# Substitutions in a minibinder against a bacterial YceI-like domain

A loop methionine, contacted by residues from several parts of the binder, was the most distinctive residue of this site on a bacterial lipid/polyisoprenoid-binding YceI-like domain-containing protein. All structures and binding outcomes here were predicted in silico, not measured.

Target: MTASTVQIPGYVVGTWDIDASHSTVGFSVRHMMVSKVRGYFREFSGEITTAEDPTQSRVDATINMDSIDTRQEQRDAHIKSADFFDVGNHTVMTFRSTAVKTDGADWTVEGELTLKGITKPVTLGLELNGFGPDAYGGTRAGFSAKTEISRKEFGVDIDMPMDGGGVVVGDKITVELEIEAVLRTA

Starting minibinder, 65 residues: GKREFIRWMLRLMSEEQKRDFYRFLAVYKRVRRGGTERDRRIVKLGFEFMSPREQRAVRFAAELL

The predicted pose of the binder on its target:
């Protein structure tokens, strides 16, 4: 399957703004017990450029690190500190796409994630939820995306090993995104 | 009971999780007897990421194991 044969109902070429009020940037991490800690970033922005060939489309996003919310204030303060994200010195996380690919119904977005001042390639698994009109005469698009990252690869390395080794917080962070974007009017 | 609850939780853990849990439990017991500042920071970090149910399980396990 080539990009030139891909059919996306309601697809429109243009520039789109991520609608943060109808979008979610979420994450989860396991720890040594059974459950997961889940969190969200409450403040973020982004721009999507859809091209005539959808695989030439691009996305750039910026996430305000101070907006992290795991629903516990003391944990959030600790996560923002130099022990973890060091938000005072690294106020944003950014994503800049480098490739959009499909081999049928499956889509991926490759890009560069900059987190805590370190840039690494990441691949997002992407679902297109649809393109269509909104209630105000505009056009909306919906996407779901998922990836996993290693916190240690981004220098988020809690240097408190227990006697005999082991860690309290897992290395793998699961990232789940639910995104709505609105087409800019010319 | 408390023992059945702990046994059930241990069955849900991977072998690596179990090792880390027992290491954490040893640190927690040490803190209860006046452990180091580092020990207290480890326990604080661990409890920060645990649900209340999991925190209770650690306290039960410290009494029973």
């Amino acid at each position: 399957m080539t990009a030139s044969t891909v059919q996306i109902p309601g697809y429109v070429v243009g520039t789109w703004d991520i609608d943060a009020s109808h979008s979610t940037v979420g994450f989860s991490v396991r720890h040594m017990m059974v459950s997961k800690v889940r969190g969200y970033f409450r403040e973020f922005s982004g721009e999507i450029t859809t091209a005539e060939d959808p695989t030439q489309s691009r996305v750039d996003a910026t996430i305000n690190m101070d907006s992290i919310d795991t629903r516990q204030e003391q944990r959030d303060a600790h996560i923002k500190s130099a022990d973890f994200f060091d938000v005072g010195n690294h106020t944003v996380m950014t994503f800049r796409s480098t490739a959009v690919k499909t081999d049928g119904a499956d889509w991926t977005v490759e890009g560069e994630l900059t987190l805590k001042g370190i840039t690494k390639p990441v691949t997002l698994g992407l679902e297109l939820n649809g393109f269509g009109p909104d209630a105000y005469g505009g056009t909306r698009a919906g996407f779901s995306a998922k990836t996993e990252i290693s916190r240690k690869e981004f220098g988020v390395d809690i240097d408190m090993p227990m006697d005999g080794g082991g860690v309290v917080v897992g290395d793998k962070i699961t990232v789940e995104l639910e995104i709505e974007a609105v087409l800019r009017t010319a | 009971g408390k023992r059945e609850f702990i046994r059930w939780m241990l069955r849900l853990m991977s072998e690596e999780q179990k090792r880390d849990f027992y290491r954490f439990l040893a640190v927690y017991k040490r803190v209860r007897r006046g452990g180091t500042e580092r020990d207290r920071r480890i326990v604080k970090l661990g409890f920060e990421f645990m649900s209340p149910r999991e925190q209770r399980a650690v306290r039960f396990a410290a009494e029973l194991l």

That methionine, target M33, touched binder M9, M13, F21, M50, E54 and V58. Binder helix 2 lay against the target loop carrying M162, while F49 on helix 3 occupied a pocket lined by target V29, H31, V37, R75, I79, F84 and V169. Each mutant was made from, and compared with, the running best. All substitutions are in the binder.

## 1. F49N/M50I

Predicted affinity was much lower, and the mutant could not be placed reliably. F49 had filled the largely hydrophobic pocket, and M50 had rested on target M33. A small, polar asparagine probably suited the pocket poorly, although isoleucine may have contributed.

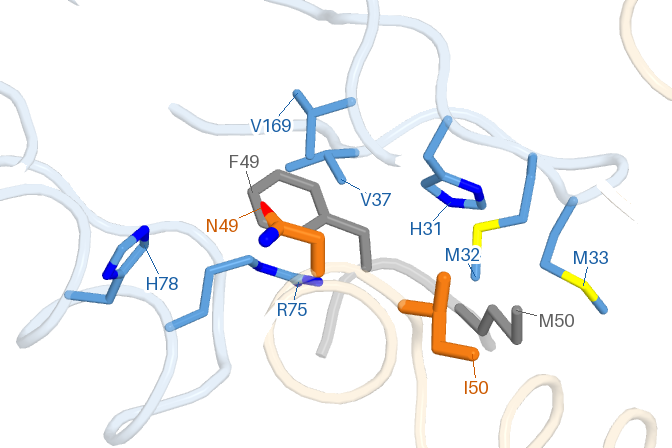
F49N/M50I near target H31, M33 and V37, with old side chains gray, new ones orange and target residues blue. These views use one predicted model apiece and draw its polar contacts as dashes; the text goes by what most predictions agree on, which may be fewer bonds.

## 2. L12W/R23E/E48T

Computed binding went down, with no dependable binding mode. The replaced residues had touched separate patches: L12 met target V34, R23 hydrogen-bonded to the target G164 backbone, and E48 to target H78. The cause could not be assigned.

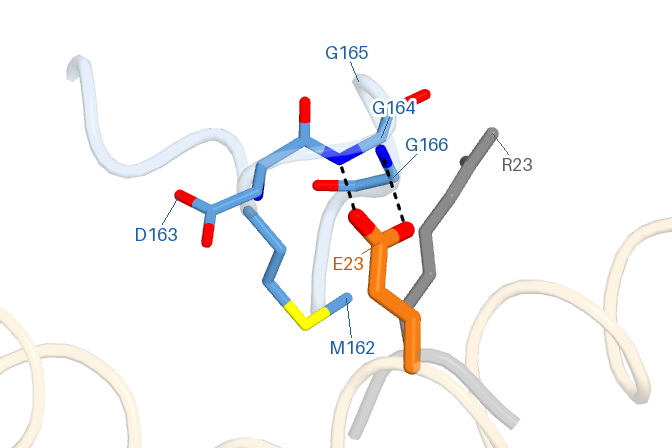
R23E beside target M162 to G166.

## 3. L12M/I42L/F49Q

This mutant was strongly disfavored by the calculation and gave no reliable complex. The substitutions at 12 and 42, which had faced target V34 and M160/M162 respectively, preserved hydrophobic character. A polar amide in place of the pocket's aromatic ring was therefore the likeliest cause.

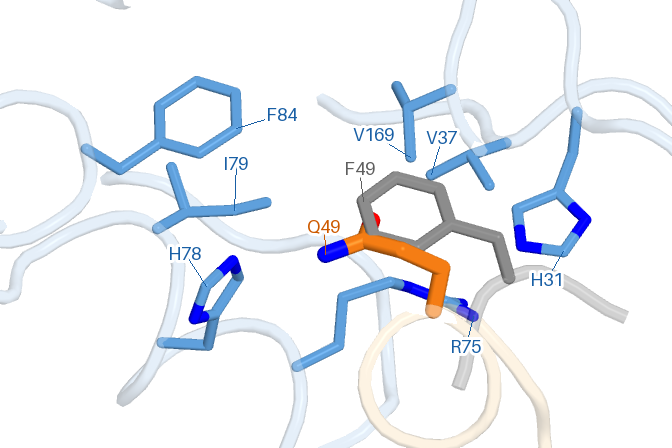
F49Q among target V37, R75, I79 and F84.

## 4. Q17T/R23A/F49W

Predicted affinity was much higher, and this became the running best. W49 kept most of the phenylalanine's contacts and added a backbone hydrogen bond to target R75; its larger ring plausibly filled the pocket better.

T17 traded a hydrogen bond with the target M33 backbone for one with target R30, which also formed a salt bridge with binder E16. A23 lost the bond to target G164 but still touched M162. No substitution could be credited alone.

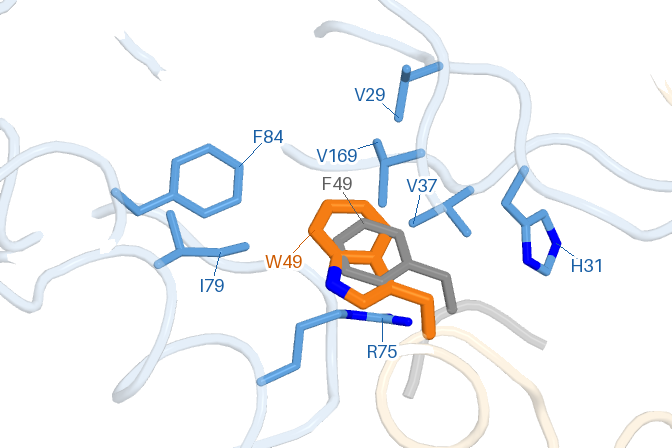
F49W among target V29, V37, I79, F84 and V169.

## 5. M50N/E54N

Computed binding went down sharply. Where M50 had rested on target M33, N50 only grazed the loop, and W49 lost its backbone hydrogen bond to target H31. N54 touched M33 as E54 had. A short polar residue at 50 may have supported the neighboring tryptophan poorly.

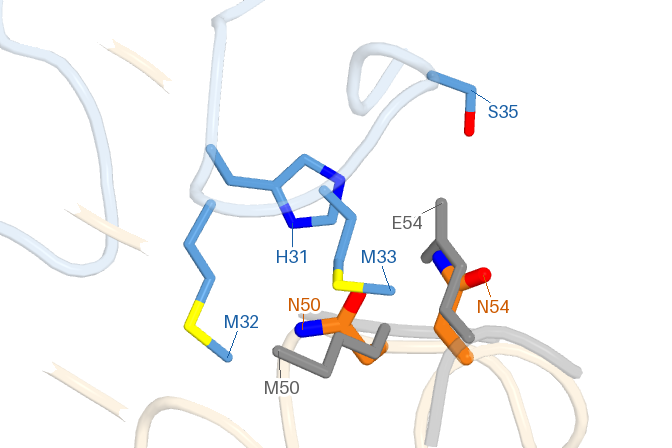
M50N/E54N beside target H31, M32, M33 and S35.

## 6. E48L/M50F

This was a better predicted binder and was carried forward. F50 extended the methionine's contact with target M33 to H31, M32 and V168, apparently bridging two target loops with its ring. L48 gave up the hydrogen bond to target H78 but lay against Q74 and H78. The wider nonpolar contact may have outweighed that loss and the loss of binder E16's salt bridge.

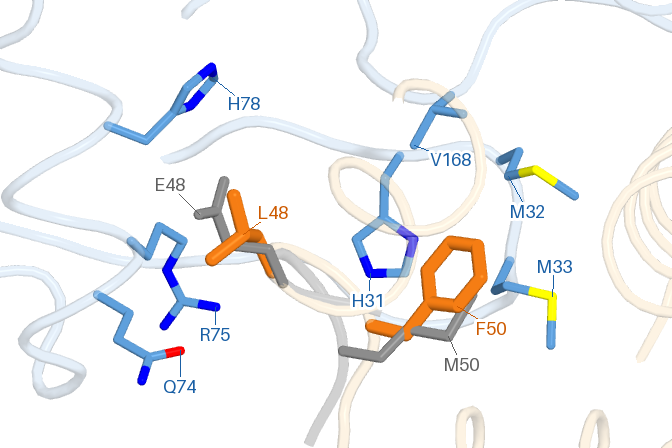
E48L/M50F with target H31, M32, M33, Q74, H78 and V168.

## 7. D20N/F50M/R53S

Predicted affinity decreased greatly. M50 kept target M32 and M33 but lost H31 and V168, while N20 lacked the aspartate's hydrogen bond to the target G166 backbone. Position 53 had no stable contact either way. Removing the bridging ring was a plausible part of the cost.

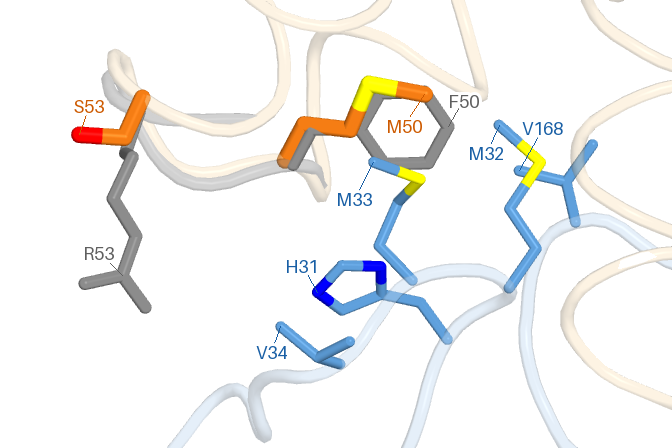
F50M/R53S near target H31, M32, M33 and V168.

## 8. T17M/R19D/I42V

The calculation disfavored this mutant. Position 17 shifted from target M33 to V34, and D19 lost the arginine's faint contact with target G164. V42 still reached target M160 and M162, though with a smaller side chain. These modest changes did not clearly explain the result.

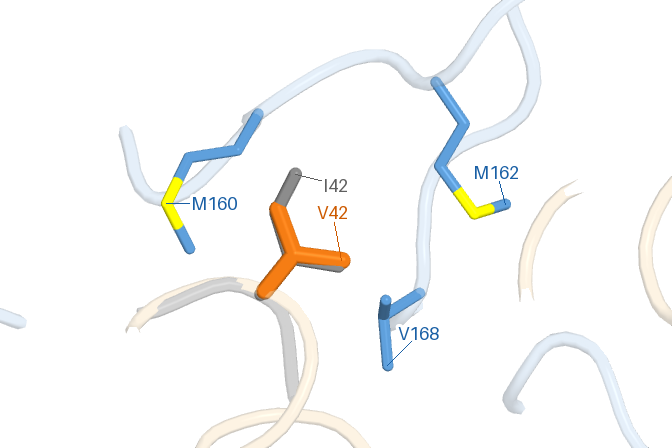
I42V beside target M160, M162 and V168.

## 9. R38N/W49F/F50M

Computed binding went down. F49 no longer reached target V29 or F84, and M50 retained only target M33. N38 lost the arginine's hydrogen bond to the target P161 backbone. All three side chains were smaller, and reduced coverage probably accounted for the decline.

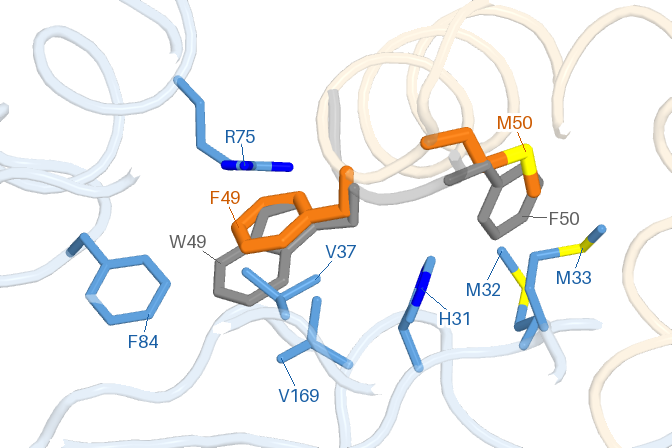
W49F/F50M with target H31, M33, V37, F84 and V169.

## 10. L48E/W49M

This was a far poorer predicted binder, with no trustworthy placement. Glutamate at 48 had been compatible with binding in earlier models, so suspicion fell on M49. Although hydrophobic, methionine lacks the broad, rigid ring that had spanned the pocket.

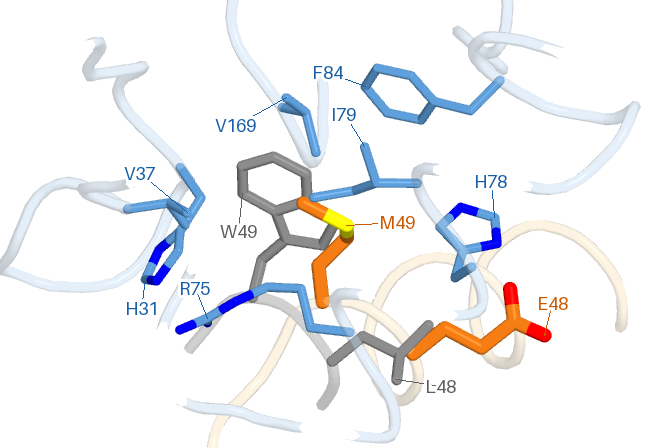
L48E/W49M near target R75, H78, I79 and F84.

## 11. T17Q/R19K/A57L

Predicted affinity increased, making this the running best. Q17, the starting residue, restored the hydrogen bond to the target M33 backbone that threonine had not made. K19 settled against target G164, which arginine had only brushed, and L57 came lightly against M33, where alanine had made no stable contact. Together these may have offset binder D20's lost bond to target G166.

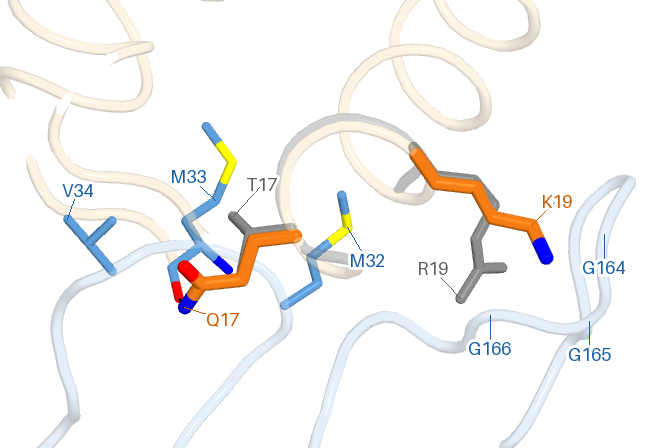
T17Q/R19K near target M33, V34 and G164.

## 12. L48Q/W49F/E54D

Predicted affinity was much lower. Q48 kept only target H78, and F49 lost target V29, H31 and V37. E54 had hydrogen-bonded to target H31, S35 and the V34/S35 backbone; the shorter D54 bonded only to S35. The pocket and the adjacent polar network thus appeared to weaken together.

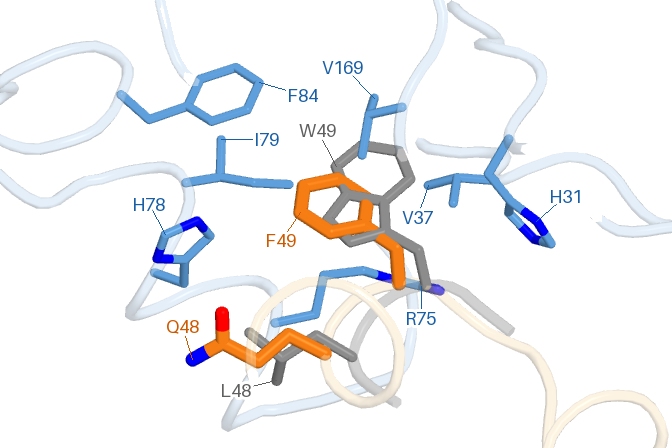
L48Q/W49F among target R75, H78, I79 and F84.

## 13. L45D/S51D/E54Q

The calculation strongly disfavored this mutant and found no reliable arrangement. L45 had sat against target I158, M160, V168 and V169, where burying a carboxylate would be costly. Adding charge at 51, near target S35, and neutralizing E54 may also have disturbed the polar network.

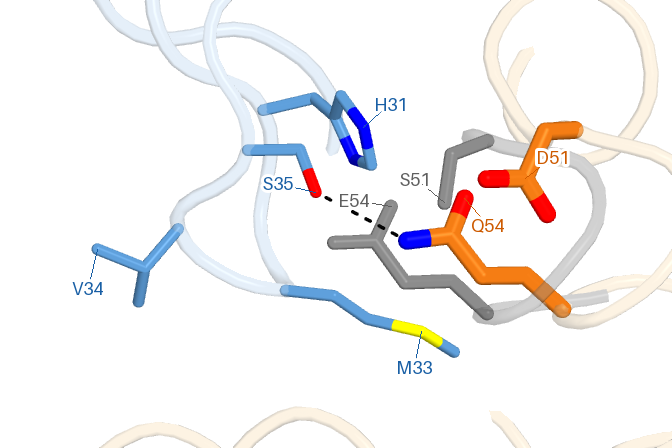
S51D/E54Q beside target H31, M33, V34 and S35.

## 14. D20E/A23N/R38Q

Computed binding went down steeply. E20 moved from target M32 to G166, Q38 lost the bond to the target P161 backbone, and binder E54 lost its bond to target H31. N23 gained hydrogen bonds to the target G164/G165 backbone, which evidently did not compensate.

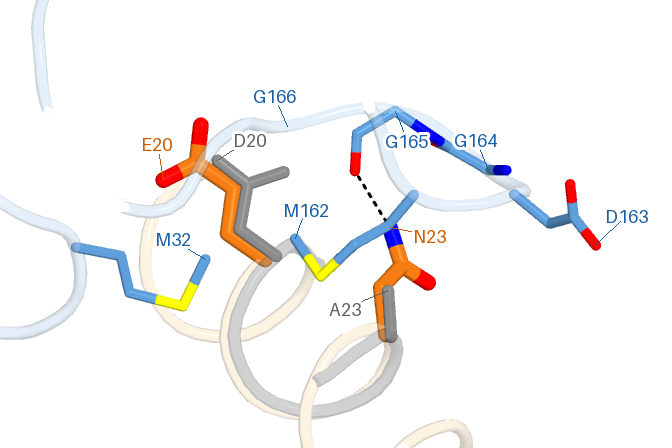
D20E/A23N with target M32 and M162 to G166.

## 15. L12A/F24Y/W49Y

This was a poorer predicted binder. A12 and Y24 kept their predecessors' contacts. Y49 gained a hydrogen bond to target H78 but lost V29, I79 and F84, suggesting that its hydroxyl favored a position with less hydrophobic burial.

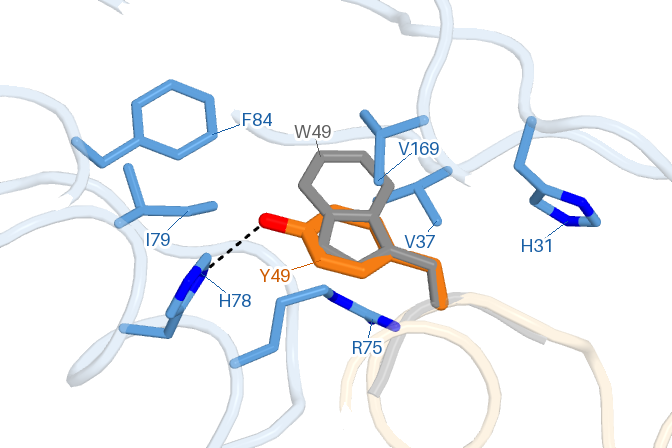
W49Y among target V37, H78, I79 and F84.

## Final design and site preferences

Mutant 11 was the best overall, with much higher predicted affinity than the start and a confidently modelled interface. It carried R19K/R23A/E48L/F49W/M50F/A57L.

Final sequence: GKREFIRWMLRLMSEEQKKDFYAFLAVYKRVRRGGTERDRRIVKLGFLWFSPREQRLVRFAAELL

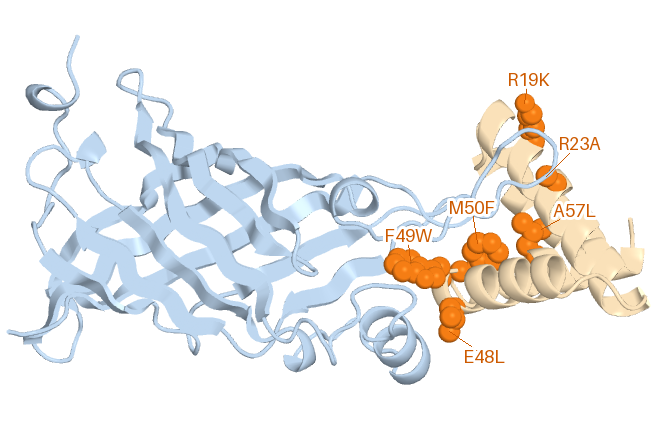
The final complex, with the target pale blue, the binder pale orange and side chains that differ from the start as orange spheres.

Because substitutions were always combined, preferences at single positions remained inferences. The predictions favored a hydrophobic core on and just after binder helix 3: tryptophan at 49 in the pocket, phenylalanine at 50 between target M33 and V168, and leucine at 48 against target Q74 and H78. Binder F24, I42 and L45 extended this nonpolar surface over target M160, M162 and V168.

Around that core, the favored design used polar side chains long enough to reach the target backbone: Q17 to target M33, R38 to P161, and E54 to V34 and S35. The predictions argued against polar or smaller residues at 49 and 50, charge at 45, shortening at 38 or 54, and trading hydrophobic burial for an extra hydrogen bond.